# Fitting a nanobody to a Legionella ThiJ/PfpI protease

How do you grip a surface that is comfortable in water? Our site, on a ThiJ/PfpI-family intracellular protease from Legionella, is rich in histidines, amides and charged side chains, with a few hydrophobic residues near the end of the chain. A binder that covers polar groups has to compensate them for the water they lose, and it has to fit the shape as well.

Here is the target: MASLDGLKIAILLTDGFEQVEMVKPREALQSLGAQTFLISNKASVQGWNHTEKADFFKVDVFLENANPNEYDALLLPGGVRNPDTLRTIPEAIDFIKNIHEHHKVIGAICHGPWLLINAKIINARRLTSWPSIKIDLINAGGTWINRSVVQDRNIVTSRKPEDIPDFNQVLIEQLINYKKHHSHMKIEF

And here is the starting nanobody: QVQLQESGGGSVQPGGSLTLSCAASGYIASDISMGWFRQAPGKENEGVAAINGRSGTPTYADSVKGRFTISRDNAKDTVYLRMNSLKPEDTAIYYCASFELEGRVVRPIYYWGQGTQVTVSS

Predicted starting complex, target first:
Amino acid sequence: MASLDGLKIAILLTDGFEQVEMVKPREALQSLGAQTFLISNKASVQGWNHTEKADFFKVDVFLENANPNEYDALLLPGGVRNPDTLRTIPEAIDFIKNIHEHHKVIGAICHGPWLLINAKIINARRLTSWPSIKIDLINAGGTWINRSVVQDRNIVTSRKPEDIPDFNQVLIEQLINYKKHHSHMKIEF
Amino acid sequence: QVQLQESGGGSVQPGGSLTLSCAASGYIASDISMGWFRQAPGKENEGVAAINGRSGTPTYADSVKGRFTISRDNAKDTVYLRMNSLKPEDTAIYYCASFELEGRVVRPIYYWGQGTQVTVSS
Repeated sequence: MASLDGLKIAILLTDGFEQVEMVKPREALQSLGAQTFLISNKASVQGWNHTEKADFFKVDVFLENANPNEYDALLLPGGVRNPDTLRTIPEAIDFIKNIHEHHKVIGAICHGPWLLINAKIINARRLTSWPSIKIDLINAGGTWINRSVVQDRNIVTSRKPEDIPDFNQVLIEQLINYKKHHSHMKIEF
Repeated sequence: QVQLQESGGGSVQPGGSLTLSCAASGYIASDISMGWFRQAPGKENEGVAAINGRSGTPTYADSVKGRFTISRDNAKDTVYLRMNSLKPEDTAIYYCASFELEGRVVRPIYYWGQGTQVTVSS
């Protein structure tokens, strides 16, 4: 499996994220040499295990100071409260838009795809999510697919914690492809 | 989820011909570009030929222009590279890929095949 050395991964979140949806993708990418950065509007964020409060995590970069150009990919964990709060923060939405504008990989799981609606980047896209927000994605112009992971170009989505292994596999494949394009290939004909 | 599978590689003598094909499994948006890259021994990957997903216009590297022809069958999600007048310099692993293409610039590659070897030697 190719190394992810040199890649910088933004993880955008706030209080109330589903802890496993941050920790497990982060561990998988770090194990292959990627650097990960927690980015938030707060200095410390609390995870949740479903309805129960979980651990606190130190934030690496304040959102207001985060430059999206410095990152190779974006992860959007779920939980309900986390994306429900972030989708109201203009700087969070602008960060997502910039990542997408440069065609960088965006992984979103569970309720994380709500943020993609607010960023207005899901029209005519195939994706998935936690089932309860299916109609929100459809109303925003997406095609909702009931699979453990759905990739459409740069956007990779999954439904729930049980999908994390498949989510991680697709993210890793896409980051390896990105690294080939960025590091070792002439990018024109 | 999406997989690209190349076939048609092999060994030929200089001046010979080969046709590569690339079949996609899974969903590929109709306006996404597809094409071929190659990696020669000791060299970096380089673009060979592409079909722009939006315009259908082919683009070729200068080194293959006039000798290679790219075509796409959207009904089967299959891309072909017909290679004529092959030279030893064309020896490489050829990769099928799907990507965003703006003019002659790739930004980025979304799907990438396993590669097929083409060897041109006397």

All structures and outcomes here are computed, and none of these binders has been made or tested. Residues are numbered sequentially along each chain, without an antibody numbering scheme. Each mutant carries one replacement and is compared with the best design so far, which we call the reference.

## p.Tyr110Arg

In silico, the affinity of p.Tyr110Arg declines relative to the starting design. In the binder's CDR3, Tyr110 hydrogen-bonds to target His103 and lies against Arg153 and Asn154, while its backbone bonds to target Gln174. The mutant cannot be placed with confidence, so we can only suspect that a positive charge is a poor substitute for a ring beside Arg153. We keep tyrosine.

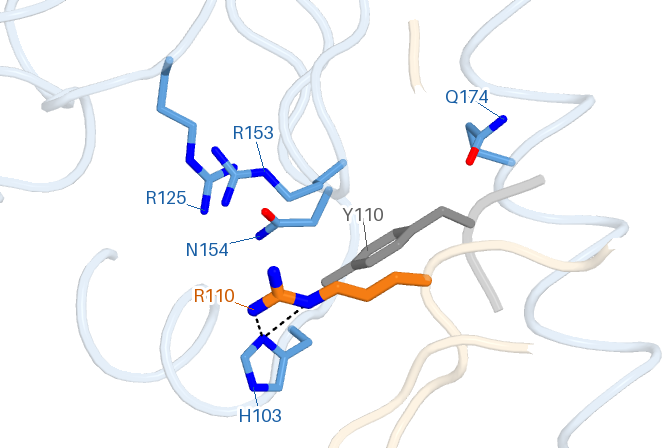
The site of p.Tyr110Arg, with the old side chain in gray, the new one in orange, and target residues including His103, Arg153 and Asn154 in blue. Dashes in these pictures mark polar contacts in a single prediction; the discussion ignores those that don't recur across predictions.

## p.Pro108Gly

The p.Pro108Gly mutant shows improved predicted binding. Proline in this part of CDR3 rests against target His103, whereas glycine hardly reaches it. Elsewhere, the backbone of binder Tyr110 gains a hydrogen bond to target Gln151, and binder Asp31 loses its salt bridge with target Arg153. Why might less contact help? Glycine takes little room and allows unusual backbone angles, which may let the loop settle more comfortably. This mutant becomes the reference.

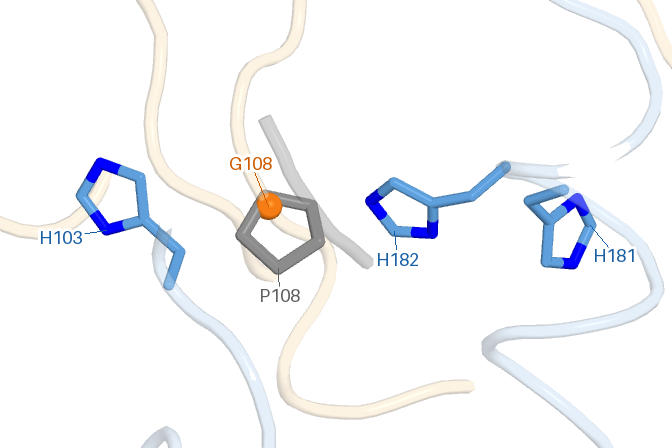
The p.Pro108Gly replacement beside target His103, His181 and His182.

## p.Val106Pro

The replacement p.Val106Pro leaves the nanobody a stronger predicted binder. Both side chains at this CDR3 position sit against target Ile187 and Phe189, but proline has no amide hydrogen, and valine's backbone hydrogen bond with Ile187 disappears. Meanwhile, binder Arg107 comes to rest on target His103, and the backbone of binder Tyr110 switches from target Gln151 to Gln174. Proline may stiffen the loop in a useful shape, repaying the lost bond. We carry it forward.

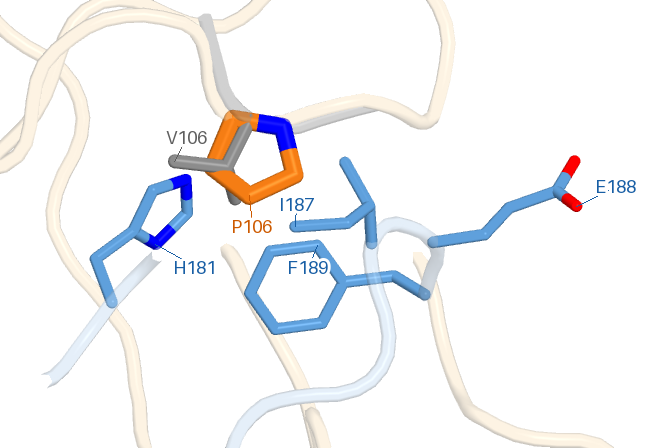
The p.Val106Pro replacement with target His181, Ile187, Glu188 and Phe189.

## p.Ile32Gln

The p.Ile32Gln mutant is expected to bind about as well as the reference. We are now in CDR1, where glutamine leans on target Arg153 just as isoleucine does. Binder Glu100 also trades its packing against target His103 for a hydrogen bond. The contact with Arg153 apparently tolerates a polar side chain, but with no clear gain, isoleucine stays.

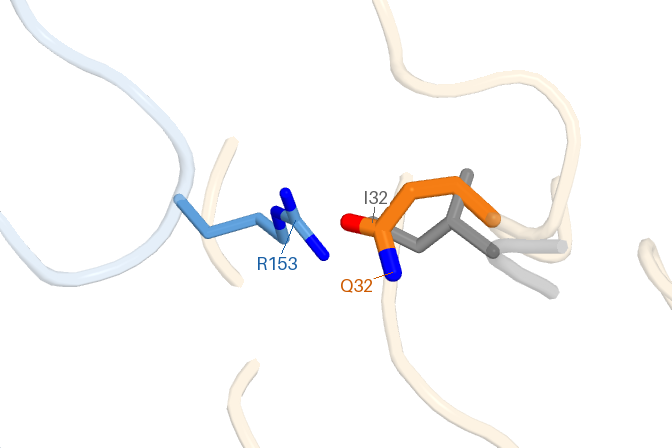
The p.Ile32Gln replacement next to target Arg153.

## p.Tyr111Phe

Computed affinity falls with p.Tyr111Phe. Tyr111, in the binder's CDR3, lies against target Gln151 and hydrogen-bonds to the backbone of target Arg153. Phenylalanine keeps the packing but lacks the hydroxyl, and the bond goes. Binder Arg54 also ends up near the like charge of Arg153. New contacts from binder Pro106 to target His181, and from the binder's Tyr110 backbone to target Asn177, do not make up the difference. The hydroxyl seems to matter, and we retain it.

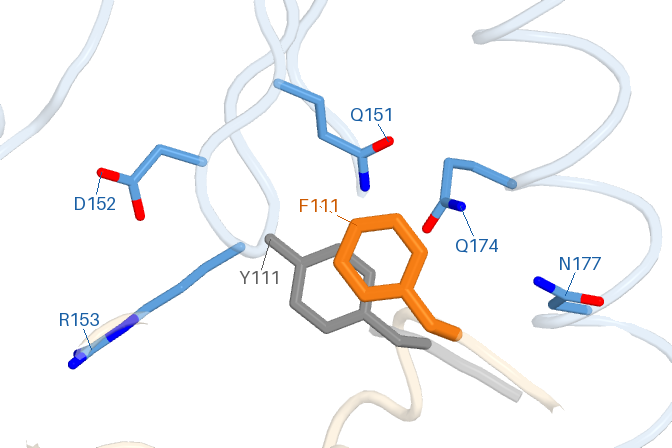
The p.Tyr111Phe replacement among target Gln151, Asp152, Arg153 and Asn177.

## p.Gly108Gln

The p.Gly108Gln mutant shows reduced binding in the model. Glutamine restores packing against target His103, which glycine only grazes, and no other contacts change. Recall that proline also makes this contact and also trails glycine. That suggests space or flexibility is worth more here than touching the histidine, so glycine remains.

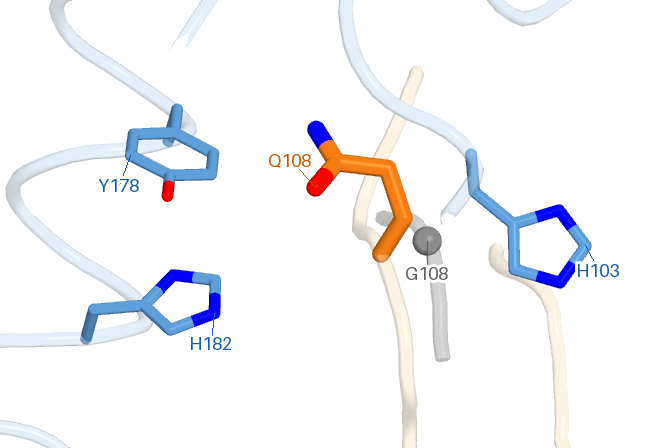
The p.Gly108Gln replacement with target His103, Tyr178 and His182.

## p.Asp31Asn

By prediction, p.Asp31Asn leaves the nanobody about as good a binder as before. In the reference, this CDR1 aspartate has already lost its salt bridge and merely brushes target Arg153. Asparagine does the same, which probably explains why removing the charge makes so little difference. The reference stands.

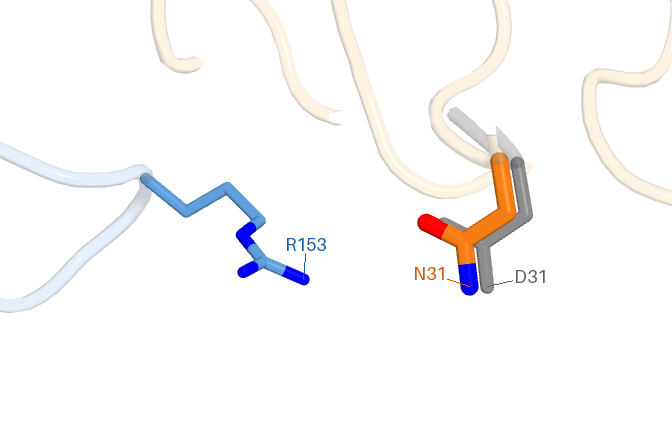
The p.Asp31Asn replacement near target Arg153.

## p.Tyr111Asp

The p.Tyr111Asp mutant is predicted to bind less avidly than the reference. Aspartate gives up both the packing against target Gln151 and the bond to the Arg153 backbone, making only glancing contact with target Gln151, Gln174 and Asn177. The backbone of binder Tyr110 gains a bond to Asn177, while binder Glu44 leaves target His184. Polarity alone appears insufficient without tyrosine's reach, and we discard the replacement.

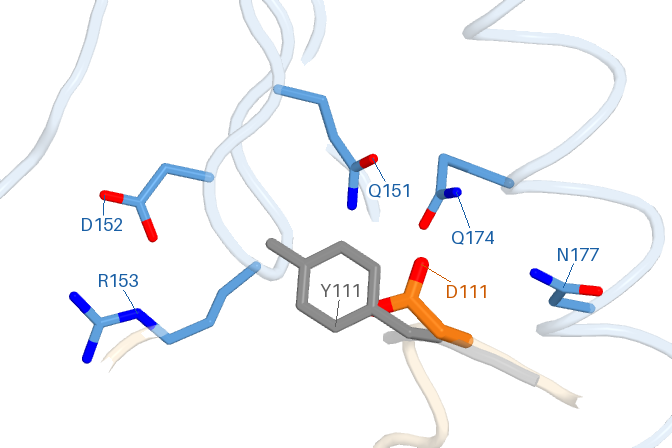
The p.Tyr111Asp replacement with target Gln151, Arg153, Gln174 and Asn177.

## p.Arg107Lys

In silico, the affinity of p.Arg107Lys is on par with the reference. Both residues offer a long, positively charged side chain from CDR3, and both lie against target His103. That contact does not seem to need arginine's guanidinium group in particular. We stay with arginine.

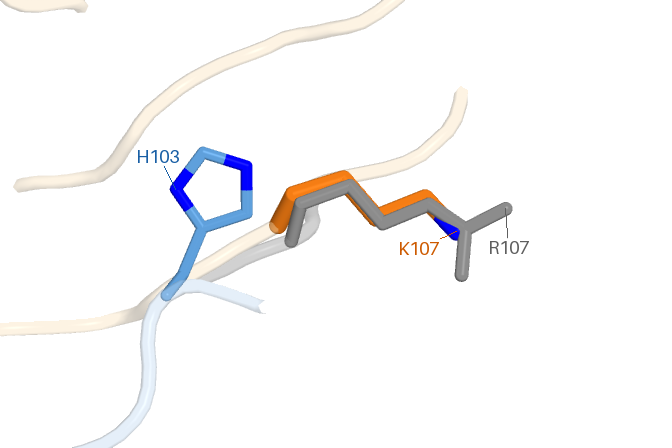
The p.Arg107Lys replacement beside target His103.

## p.Tyr110Glu

The p.Tyr110Glu mutant shows greatly reduced predicted binding. You might expect an acid to suit nearby target Arg153, but it replaces a residue that lies against Arg153 and Asn154 and hydrogen-bonds to target His103. No reliable pose emerges, so we cannot say what glutamate touches. Since either charge fares worse here, the likely common cause is losing tyrosine's ring and hydroxyl. Tyrosine stays.

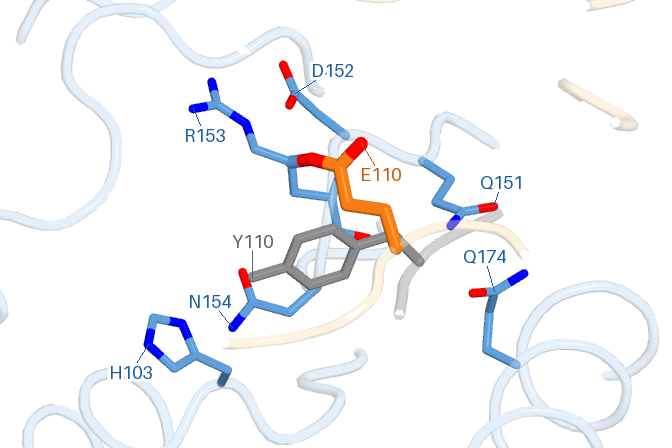
The p.Tyr110Glu replacement with target His103, Arg153, Asn154 and Gln174.

## p.Ile32Leu

In the model, p.Ile32Leu makes the nanobody a stronger binder. Leucine rests on target Arg153 as isoleucine does, and the differences appear elsewhere. In the binder's framework, Asn45 gains a hydrogen bond to target His181, Tyr95 settles against that same histidine, and Glu46 forms a salt bridge with target Lys186. In CDR3, Glu100, Pro106 and Ile109 lose their packing against target His103, Ile187 and His181, respectively.

Moving the side chain's branch point may shift how the whole nanobody sits, although the local contact does not explain how. This mutant is our new reference.

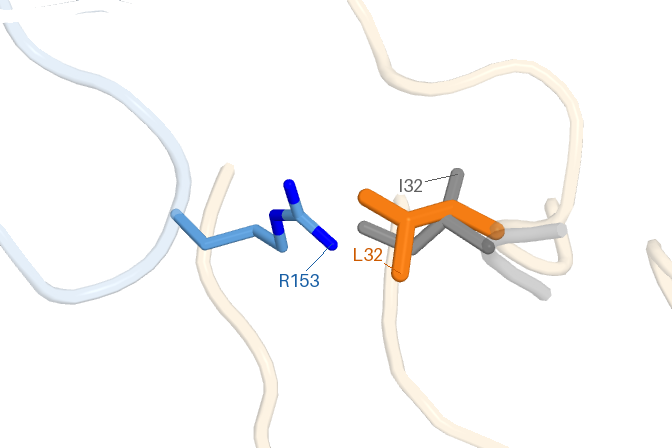
The p.Ile32Leu replacement next to target Arg153.

## p.Gly108Tyr

The p.Gly108Tyr mutant is expected to bind less tightly than the reference. The ring reaches target His102 and His103, and the backbone of binder Tyr110 gains a bond to target Gln174. However, binder Glu46 loses its salt bridge with target Lys186, and binder Tyr95 parts from target His181. Bulk here may buy local contact at the expense of the wider fit. We keep glycine.

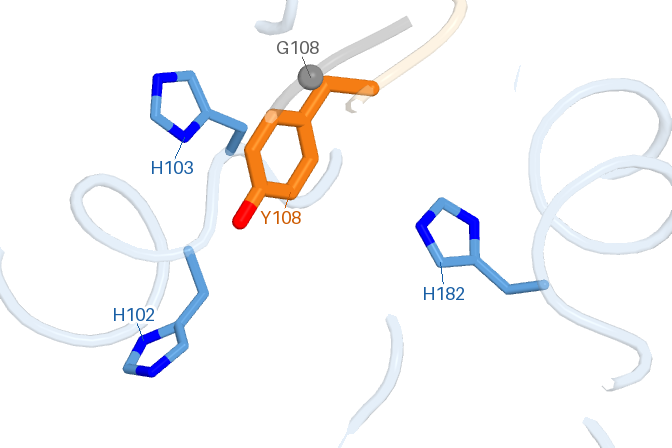
The p.Gly108Tyr replacement with target His102, His103 and His182.

## p.Ile109Val

The computed affinity of p.Ile109Val improves over the reference. This CDR3 isoleucine presses against target Met185, while valine, one carbon smaller, only skims target His182. Nothing is gained elsewhere, so the contacts do not account for the result, though relief of crowding is one possibility. Valine joins the reference.

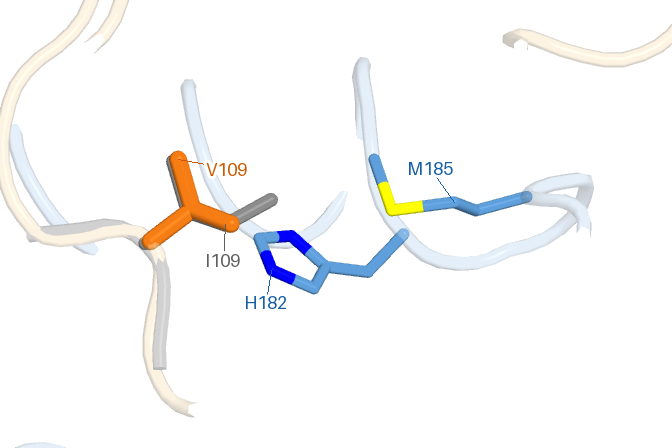
The p.Ile109Val replacement near target His182 and Met185.

## p.Tyr111Leu

The p.Tyr111Leu mutant shows much weaker modelled binding. Leucine cannot make tyrosine's hydrogen bond to the target's Arg153 backbone, and it scarcely meets target Gln151 and Asn177. The binder's framework suffers too: Glu44, Asn45 and Tyr95 lose contacts with target Lys186, His181 and Lys180, respectively. Binder Asp31 regains its salt bridge, and binder Glu100 and Pro106 gain packing, without making up the loss. Tyrosine, which we retain, may help set the orientation of the whole binder.

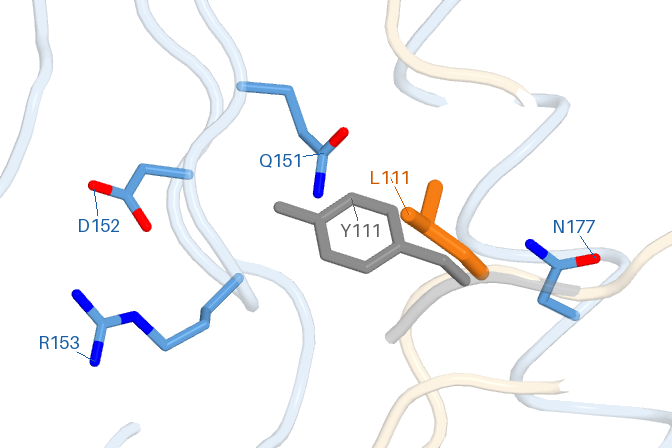
The p.Tyr111Leu replacement among target Gln151, Asp152, Arg153 and Asn177.

## p.Gly108Gln, with Leu32 and Val109

On this reference, p.Gly108Gln leaves the nanobody a far weaker predicted binder. Glutamine again lies against target His103, but now binder Glu44, Asn45 and Tyr95 lose the same contacts as in the preceding mutant, while binder Asp31, Glu100 and Pro106 gain some. The penalty is larger than on the earlier background, perhaps because there are now framework contacts to disturb. Glycine stays.

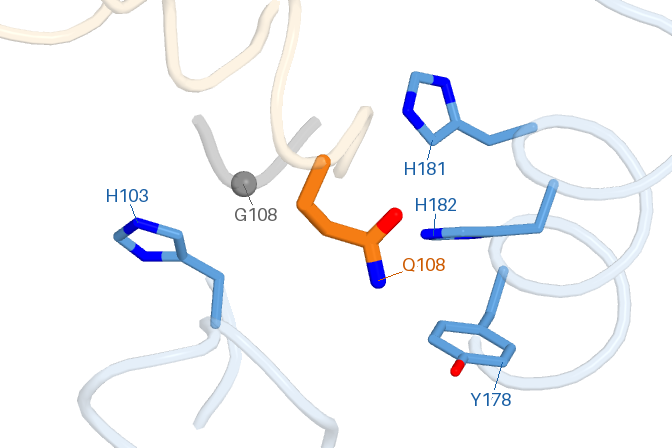
The p.Gly108Gln replacement with target His103, Tyr178, His181 and His182.

## p.Glu100Gln

The p.Glu100Gln mutant is predicted to bind much as the reference does. Glutamate in CDR3 hydrogen-bonds to target His103, whereas glutamine makes only faint contact. The bond seems to add little overall, possibly because water is a comparable partner. We leave glutamate in place.

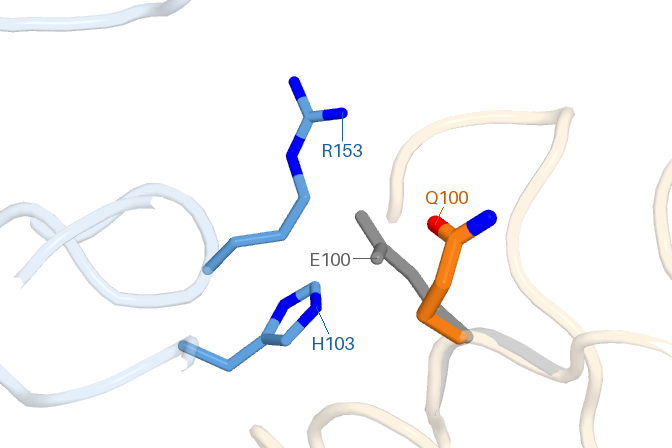
The p.Glu100Gln replacement beside target His103 and Arg153.

## p.Val105Thr

In silico, p.Val105Thr roughly matches the reference in affinity. Valine in CDR3 rests against target Glu188, while the similarly shaped but more polar threonine lightly brushes Ile187 and Glu188. This packing appears to contribute little, and the replacement is not carried forward.

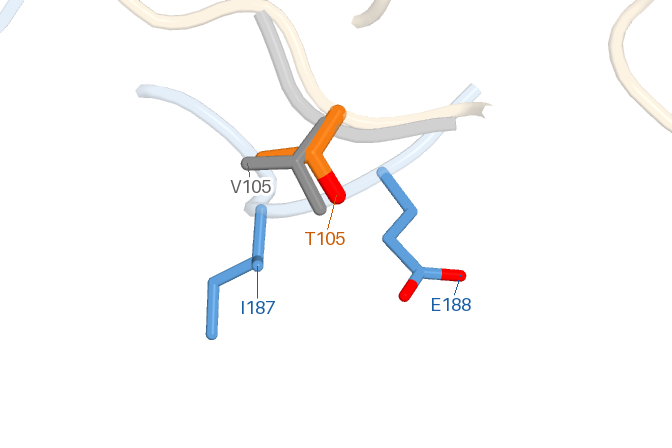
The p.Val105Thr replacement with target Ile187 and Glu188.

## What this target wants from a binder

The best design combines p.Ile32Leu, p.Val106Pro, p.Pro108Gly and p.Ile109Val. It is predicted to bind far better than the starting nanobody, and its interface is modelled with confidence.

Here is its sequence: QVQLQESGGGSVQPGGSLTLSCAASGYIASDLSMGWFRQAPGKENEGVAAINGRSGTPTYADSVKGRFTISRDNAKDTVYLRMNSLKPEDTAIYYCASFELEGRVPRGVYYWGQGTQVTVSS

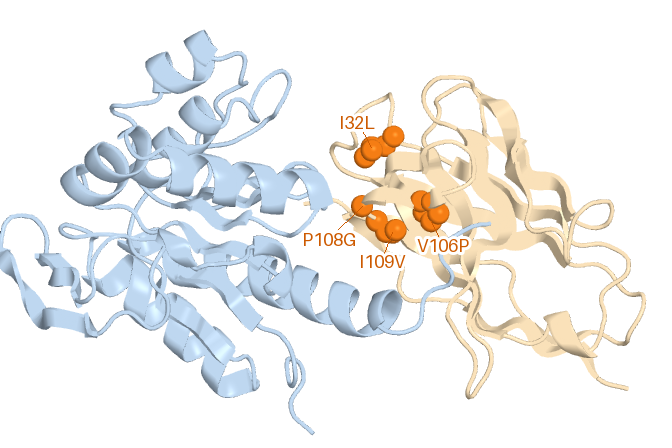
The whole final complex, with the target in pale blue, the binder in pale orange, and side chains that differ from the start as orange spheres.

The predictions favor tyrosine at binder positions 110 and 111, where it offers both a flat surface and a far-reaching hydroxyl to the target's polar patch around His103 and Arg153. They argue against either charge at 110, and against phenylalanine, aspartate or leucine at 111.

Nearby, they favor shaping CDR3 over adding contact: proline at 106, glycine at 108 and the smaller valine at 109. Bulk at 108 is the thing to avoid. In CDR1, leucine is preferred at 32, while the conservative replacements at binder positions 31, 100, 105 and 107 make little difference.

Finally, the favored design holds the end of the target chain. Binder Ala50, Thr59, Phe99, Leu101 and Pro106 surround target Phe189, and binder Arg104 bonds to its backbone. Framework residues 37, 44 to 46, 95 and 112 meet the target from Asn177 to Lys186. Apart from 106, these positions are never varied, so their importance is an inference from the model. Taken together, the predictions favor a binder that keeps both tyrosines and has a loop compact enough to let the framework reach the target too.